Mutating a nanobody against a Chloroflexota N-acetyltransferase

The surface that this nanobody covered on a Chloroflexota N-acetyltransferase combined arginine-bearing loops, a short helix and several strands, with aromatic and proline side chains exposed among the polar ones. All structures here, and all gains, losses and ties, were computed rather than measured.

Target: MLEIRPATFEEILNLRHEVLRAGRPLESAYYPGDESGAGAHWGAWSGGELAACVSLYTVEGPSTQLRGAATAPQWRNRGIGEALMRTAIAAWWADTSAPRDLWCNARVAAITLYERLGFIPEGERFEFPQVGPHQRMRWVAP

Starting nanobody: QVQLQESGGGLVQAGGSLRLSCAASGNIFSFFDMGWYRQAPGKEREFVAAIDYSGSTSYADSVKGRFTISRDNAKNTVYLQMNSLKPEDTAVYYCASDGGEYWGQGTQVTVSS

Here is the predicted structure of the unmutated complex.
């Protein structure tokens, strides 16, 4: 069965690296605050295997950035990444001490998923050749 | 947090040269892709040049052969050497990192005819 829970950075690092930073040094999968323990990481396990991960960070503004959303290729198109992110967003929203502003930089191919989660596009798309087109998106509370 | 600060913009005559710098704060610079974008008045922001963590470069067709991107990981700095400048290169130039996660505030480049 699917288990969704908070995770340590160490638990999610390899999946994040394999999906988002394939072929690059492992250190390229570190985000600001990870070494100091500042990120709030989440994972989805199926049969003891980590199928998906995502992280939330408090950043300047103050705001909350959702970052590092990754689903292992063998687990894609099963709603696992969406279920994981719904759980993480719900927990963040319930935490009254967290910044109330939530945003992400979404790959263009994933925009429909983020729209189902309640994000709307904000601003222009952008692209780096090595990472492809992205769209900033902002979460709108129900 | 990572901050990016551009410098080196200014006014230059057509055919001239200018070198932009982008200094990054923090320890992540050597592991991330870096790039330059530009935005002219009334136009959308457009890609100019990128350099990945390994030093591999990419350029927009409009700047190939005239602009050179480079990086100095010891100084956490990326550079854009702009030669043979044209009036259509006039824009605010933005430094960006890692798929647009971090952006500078921009530096103005104005090329007079």
């Amino acid at each position: 069965m699917l288990e969704i829970r908070p995770a340590t950075f160490e638990e999610i690092l390899n999946l994040r690296h394999e999906v988002l930073r394939a072929g690059r040094p492992l250190e390229s999968a570190y985000y600001p605050g990870d070494e100091s323990g500042a990120g709030a990481h989440w994972g989805a396990w199926s049969g003891g295997e980590l199928a998906a991960c995502v992280s939330l960070y408090t950043v300047e503004g103050p705001s909350t950035q959702l970052r590092g959303a990754a689903t292992a290729p063998q687990w894609r198109n099963r709603g696992i990444g969406e279920a994981l992110m719904r759980t993480a967003i719900a927990a963040w929203w319930a935490d009254t001490s967290a910044p109330r502003d939530l945003w992400c930089n979404a790959r263009v191919a994933a925009i429909t998923l983020y729209e189902r989660l309640g994000f709307i596009p904000e601003g222009e798309r952008f692209e780096f050749p090595q990472v492809g087109p992205h769209q900033r998106m902002r979460w709108v509370a129900p | 947090q990572v901050q990016l600060q551009e410098s080196g913009g200014g006014l230059v005559q057509a055919g001239g040269s200018l070198r932009l710098s982008c200094a990054a704060s923090g320890n992540i610079f050597s592991f991330f892709d870096m790039g330059w974008y530009r935005q002219a008045p009334g136009k959308e922001r457009e890609f100019v040049a990128a350099i990945d963590y390994s030093g591999s470069t990419s350029y927009a067709d409009s700047v190939k052969g005239r602009f050179t991107i480079s990086r100095d990981n010891a100084k956490n700095t990326v550079y854009l050497q702009m030669n043979s400048l044209k009036p259509e290169d006039t824009a605010v130039y933005y430094c960006a990192s890692d798929g647009g996660e971090y952006w500078g505030q921009g530096t103005q480049v104005t090329v007079s005819s």

Residues are numbered sequentially along each chain, not by an antibody scheme. At the start, the binder's Asp33, Asp98 and Glu101 paired with target arginines, while its Tyr37, Phe47 and Trp103 lay against the target's Phe126 to Pro129 stretch. Each trial mutated the best design so far, called the incumbent, and was compared with it.

1. I28L changed a CDR1 residue that grazed target Pro32, and G99F a CDR3 glycine that lay loosely near target Phe128 and Val131. The modelled interaction got stronger, and this became the incumbent. Leu28 settled against target Tyr30 and Tyr31, Phe99 met target Arg21, Arg24 and Val131, and binder Asn27 gained a hydrogen bond to target Glu35. Both mutations probably buried more surface, though their shares could not be separated.

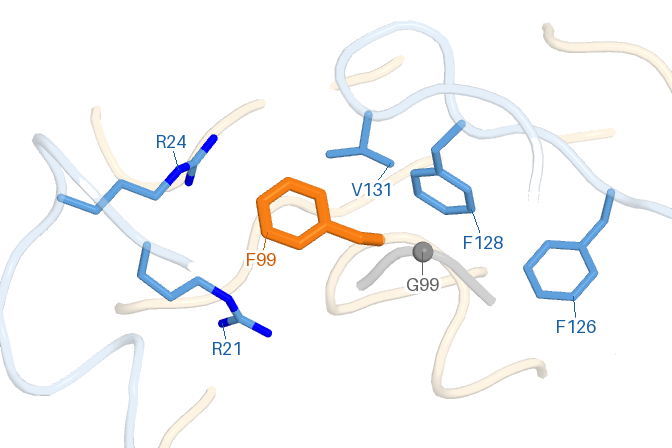
G99F beside target Arg21, Arg24, Phe128 and Val131, with the old side chain gray, the new one orange and target residues blue. Dashes in these pictures mark polar contacts in a single prediction; the text follows the consensus of the predictions, so the two can differ.

2. A96Y and G100I both altered CDR3, where Ala96 touched target Phe128 and Gly100 skimmed target Asn105, Phe126 and Phe128. Predicted affinity was about the same, so the incumbent stayed. Tyr96 reached both phenylalanines, but Ile100 made little contact and binder Asp98 lost its salt bridge to target Arg67. Gains and losses may have cancelled.

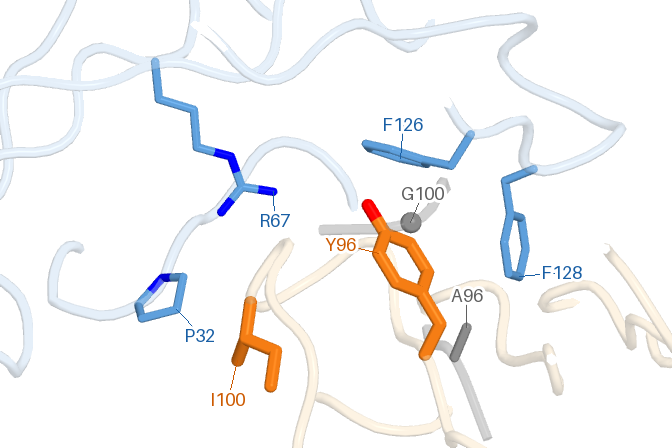
A96Y and G100I with target Pro32, Arg67, Phe126 and Phe128.

3. Y53V, G100W and E101W came together. In CDR2, Tyr53 had rested on target Arg24 and Pro25; Gly100 made only light contact, and Glu101 bonded to target Gln65, Arg67 and Asn105. The modelled interaction became much weaker. No reliable pose emerged, so contacts could not explain the loss, although removing a ring and crowding CDR3 with adjacent tryptophans were plausible causes.

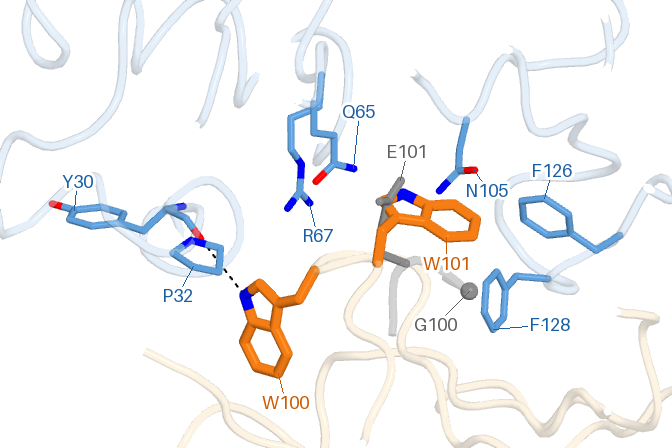
E101W and G100W near target Gln65, Arg67, Asn105 and Phe126.

4. L28I, D33T and Y53D replaced the leucine on target Tyr30 and Tyr31, the aspartate paired with target Arg24, and the tyrosine over target Arg24 and Pro25. Predicted affinity fell sharply, and the binder could not be placed with confidence. Losing two partners of Arg24 at once may have been responsible.

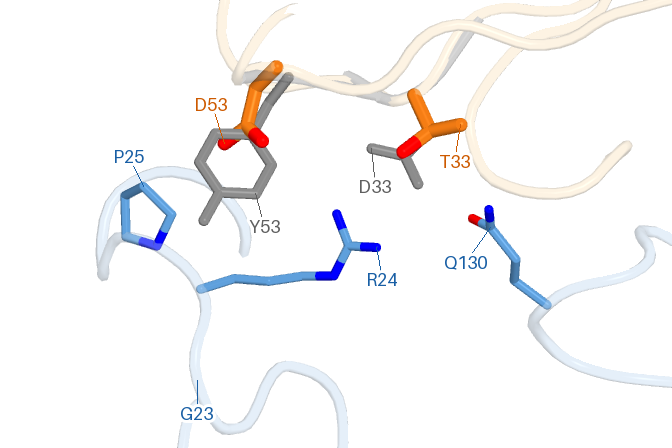
Y53D and D33T, laid onto the earlier design's pose, near target Gly23, Arg24 and Pro25.

5. S56K and S58T changed CDR2 serines with no lasting target contact, while E101W replaced the glutamate bonded to target Gln65, Arg67 and Asn105. Predicted affinity was higher, and all three were carried forward. Trp101 spread across those residues and target Trp103 and Cys104, Thr58 touched target Pro129, and Lys56 stayed free. The binder's Gln1 and Gln3 also hydrogen-bonded to target Glu60. Broader packing may have made up for the lost salt bridge, but no mutation could be credited alone.

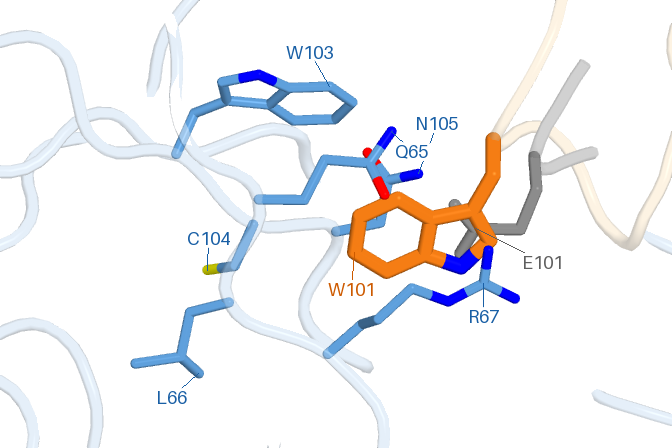
E101W with target Gln65, Arg67, Trp103, Cys104 and Asn105.

6. F32M and M34T altered CDR1, where Phe32 only brushed target Pro32 and Met34 had no steady contact. The result was a stronger modelled interaction and a new incumbent. Neither new residue engaged the target consistently, and the binder's N-terminus lost some contact. The interface did not explain the gain, which might have come from the shape of the loop.

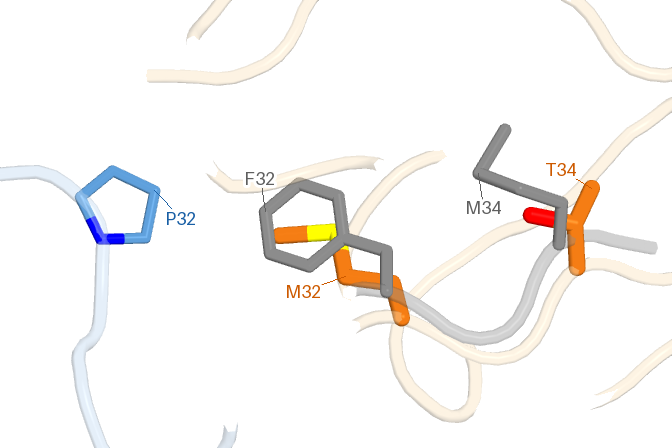
F32M and M34T with target Pro32.

7. Y53W swapped the ring on target Arg24 and Pro25, and W101E reverted the tryptophan lying across target Gln65, Arg67 and Asn105. Predicted affinity hardly moved, and the incumbent was kept. Trp53 covered the same residues as tyrosine, while Glu101 recovered its hydrogen bonds and salt bridge. Position 101 seemed to accept either packing or charge pairing, unless the mutations offset each other.

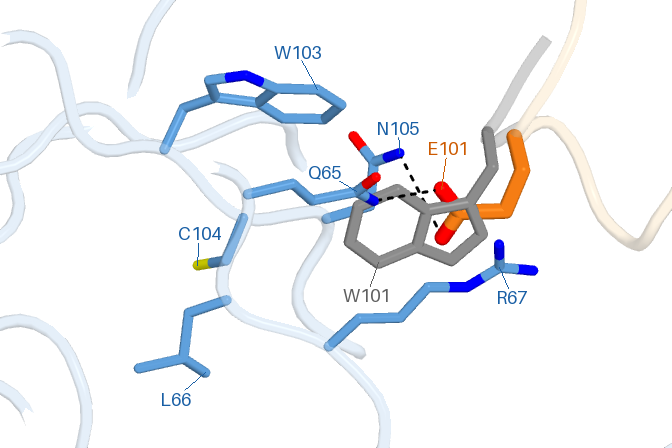
W101E with target Gln65, Arg67, Trp103 and Asn105.

8. K56W replaced a lysine that scarcely reached target Gln130, and F99Y added a hydroxyl to the ring against target Arg21, Phe128 and Val131. The modelled interaction got weaker. Trp56 remained marginal, while Tyr99 kept the packing and even hydrogen-bonded to target Arg24. The contacts gave no clear reason; burying the hydroxyl or exposing the tryptophan may have cost more than the bond returned.

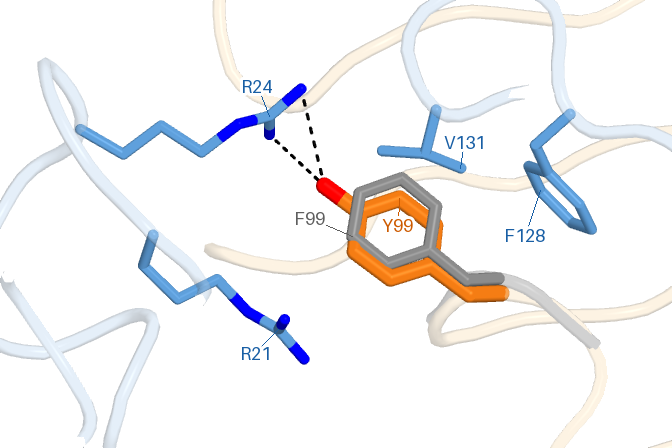
F99Y with target Arg21, Arg24, Phe128 and Val131.

9. F31L and Y53G removed neighbouring rings, Phe31 from target Pro25, Glu27 and Ser28, and Tyr53 from target Arg24 and Pro25. Predicted affinity came out lower. Leu31 reached only Glu27, Gly53 held nothing steadily, and binder Tyr102 lost its hydrogen bond to target Arg67. Prolines pack well against aromatic faces, so uncovering Pro25 was a likely cost.

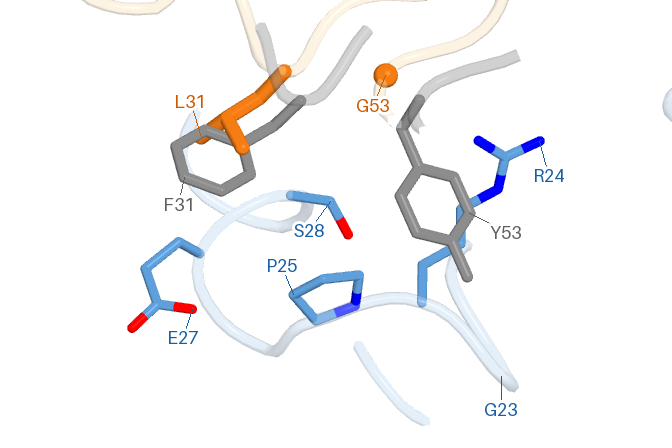
F31L and Y53G with target Arg24, Pro25, Glu27 and Ser28.

10. F31S changed the ring on target Pro25, Glu27 and Ser28, and A96R the alanine beside target Phe128. A large drop in predicted affinity followed. Ser31 no longer reached Pro25. Arg96 still touched Phe128, but the binder's Tyr37 and Trp103 lost their packing on target Phe128 and Phe126. Since tyrosine had been tolerated at 96, charge in this nonpolar patch was a likelier problem than size, alongside the missing ring at 31.

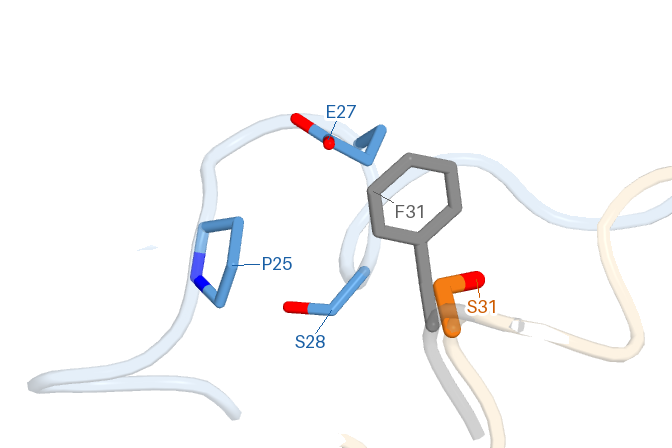
F31S with target Pro25, Glu27 and Ser28.

11. N27H, L28Y and G35F all fell in CDR1. Asn27 had hydrogen-bonded to target Glu35, Leu28 lay on target Tyr30, Tyr31 and Pro32, and Gly35 just reached target Phe128. The modelled interaction was far weaker. His27 and Tyr28 both bonded to Glu35, but Tyr28 left Tyr31 and Pro32. Phe35 pressed on target Phe128 and Pro129 as the binder's Ala96 and Thr58 lost them, suggesting that the added bulk displaced existing packing.

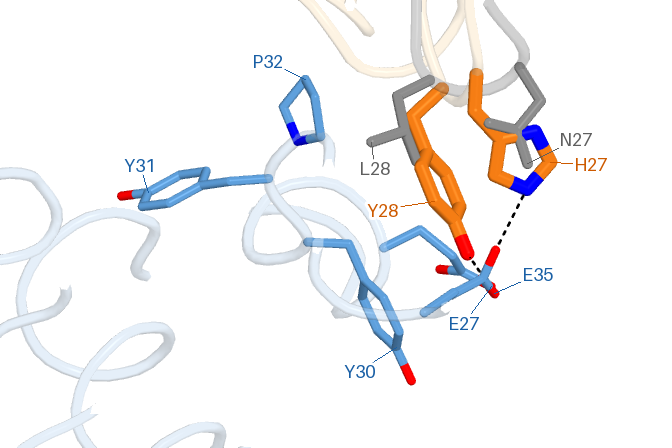
L28Y and N27H with target Glu27, Tyr30, Tyr31, Pro32 and Glu35.

12. S54K changed a CDR2 serine without a steady partner, and F99P the ring against target Arg21, Phe128 and Val131. Predicted affinity was much lower. Lys54 found no partner either, Pro99 only grazed Arg21, and the binder's Leu28 and Tyr37 lost some packing. Proline probably left the site empty and may have distorted CDR3; a new salt bridge from binder Arg45 to target Glu124 did not compensate.

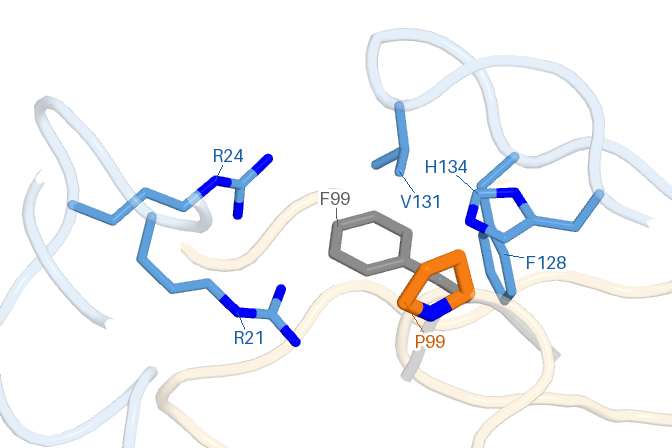
F99P with target Arg21, Arg24, Phe128 and Val131.

13. N27G and L28D replaced the asparagine bonded to target Glu35 and the leucine on target Tyr30, Tyr31 and Pro32. This weakened the modelled interaction. Neither new residue kept a stable contact, although the binder's N-terminus gained some. Aspartate was presumably a poor match for a ring-lined patch flanked by glutamates.

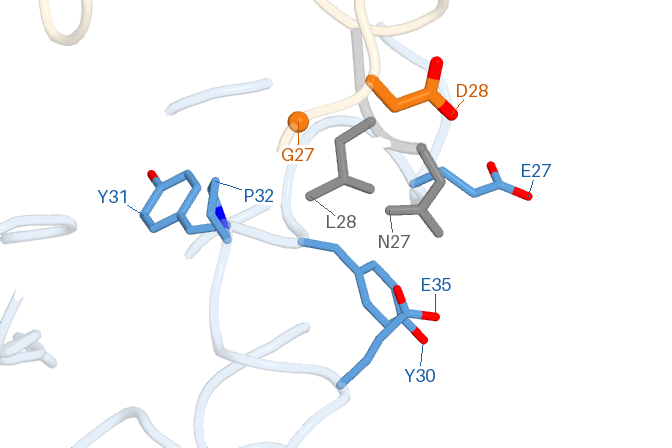
L28D and N27G with target Glu27, Tyr30, Tyr31, Pro32 and Glu35.

14. F31A, F99L and G100L were combined. Phe31 had covered target Pro25, Glu27 and Ser28, Phe99 met target Arg21, Phe128 and Val131, and the Gly100 backbone bonded to target Asn105 and Arg136. Predicted affinity dropped steeply. Ala31 kept only Glu27, and Leu99 lost Arg21. Leu100 gave up the Arg136 bond and packed on target Phe126 and Phe128, apparently displacing the binder's Trp103 and Ala96. Any of these could have contributed.

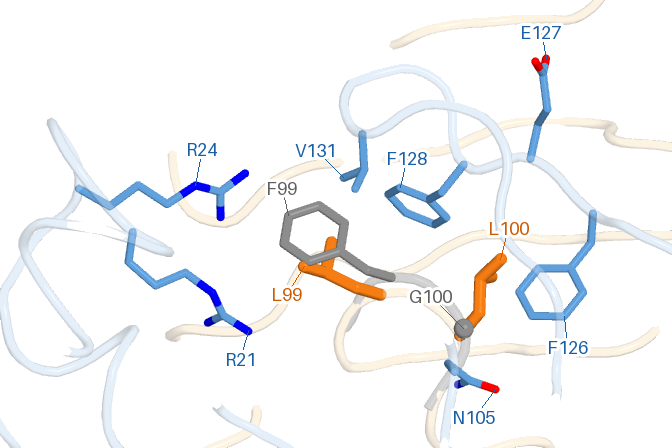
F99L and G100L with target Arg21, Asn105, Phe126, Phe128 and Val131.

15. F31I, D33N and Y53V altered both rings around target Pro25 and the aspartate paired with target Arg24. The modelled interaction weakened greatly. Ile31 had no lasting contact, Asn33 lost the salt bridge, Val53 only skimmed the surface, and the binder's Asn27 and Leu28 also lost contacts. Branched aliphatic side chains and a neutral amide seemed unable to hold this part of the target.

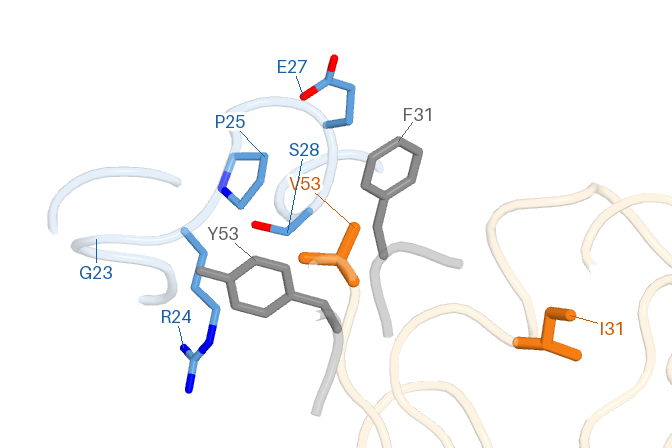
Y53V and F31I with target Arg24, Pro25, Glu27 and Ser28.

16. F99G removed the ring against target Arg21, Phe128 and Val131, and W101D the one across target Gln65, Arg67 and Asn105. Lower predicted affinity resulted. Gly99 made only glancing contacts, whereas Asp101 formed the same polar bonds as glutamate had. Because glutamate had been tolerated there, the vacancy at 99 was the likelier cause.

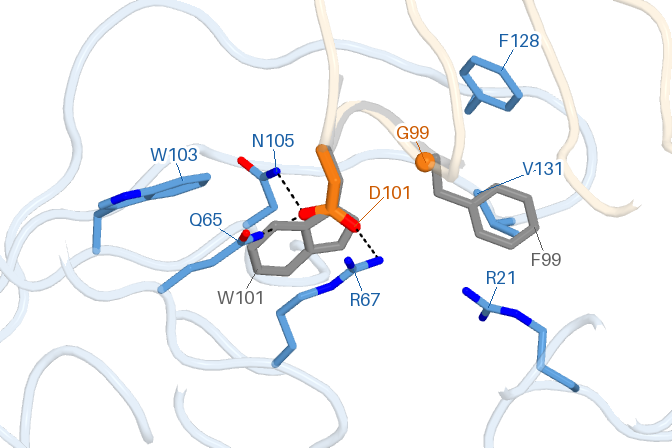
W101D and F99G with target Arg21, Gln65, Arg67, Asn105, Phe128 and Val131.

17. Y53K changed the tyrosine on target Arg24 and Pro25, and F99I the phenylalanine on target Arg21, Phe128 and Val131. The modelled interaction ended up much weaker. Lys53 still touched Pro25 but put a positive charge beside Arg24, and Ile99, like leucine, missed Arg21. Repulsion and the loss of an aromatic face against arginine probably both mattered.

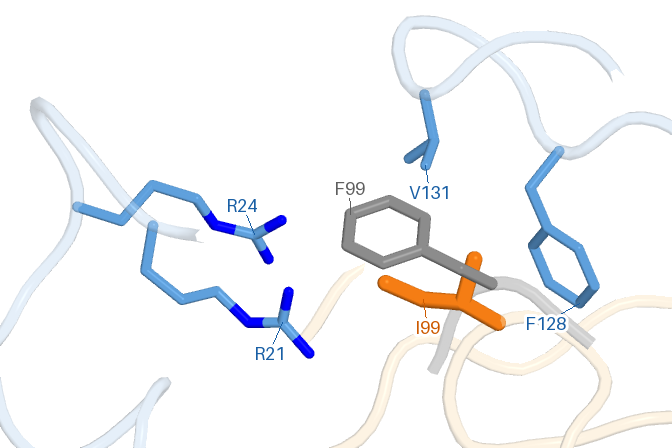
F99I with target Arg21, Arg24, Phe128 and Val131.

The best design overall was the incumbent from trial 6, carrying I28L, F32M, M34T, S56K, S58T, G99F and E101W. Its predicted affinity was far higher than that of the start, and its interface was modelled with confidence.

Final nanobody: QVQLQESGGGLVQAGGSLRLSCAASGNLFSFMDTGWYRQAPGKEREFVAAIDYSGKTTYADSVKGRFTISRDNAKNTVYLQMNSLKPEDTAVYYCASDFGWYWGQGTQVTVSS

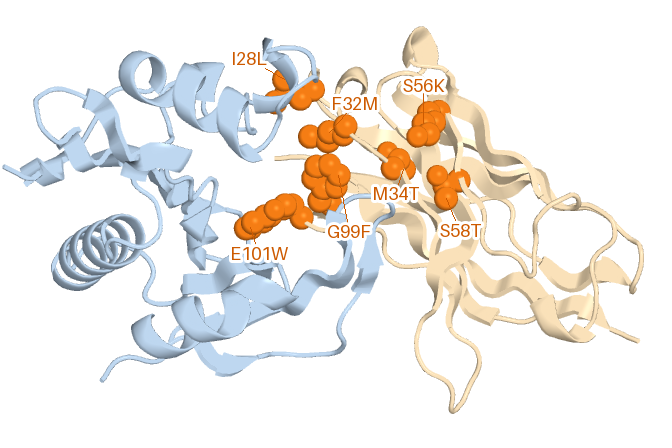
The final complex, with the target pale blue, the binder pale orange and side chains that differ from the start as orange spheres.

Every trial changed several residues, so preferences at single positions remain inferences. The predictions favored aromatic side chains around the target's Pro25 and nearby arginines: phenylalanine at binder 31, tyrosine or tryptophan at 53, and phenylalanine at 99, which also reached target Phe128 and Val131. They favored leucine at binder 28 against target Tyr30, Tyr31 and Pro32, with a hydrogen-bond donor at 27 for target Glu35. The best design kept binder Asp33 paired with target Arg24 and binder Asp98 with target Arg21 and Arg67, while either tryptophan or glutamate appeared to suit binder 101.

The predictions also favored preserving the fit of the binder's Tyr37, Phe47, Ala96 and Trp103 against target Phe126 to Pro129, where extra bulk at binder 35 or 100 brought no gain. They argued against small or aliphatic replacements for the rings at binder 31, 53 and 99, negative charge at 28, and positive charge at 53 or 96.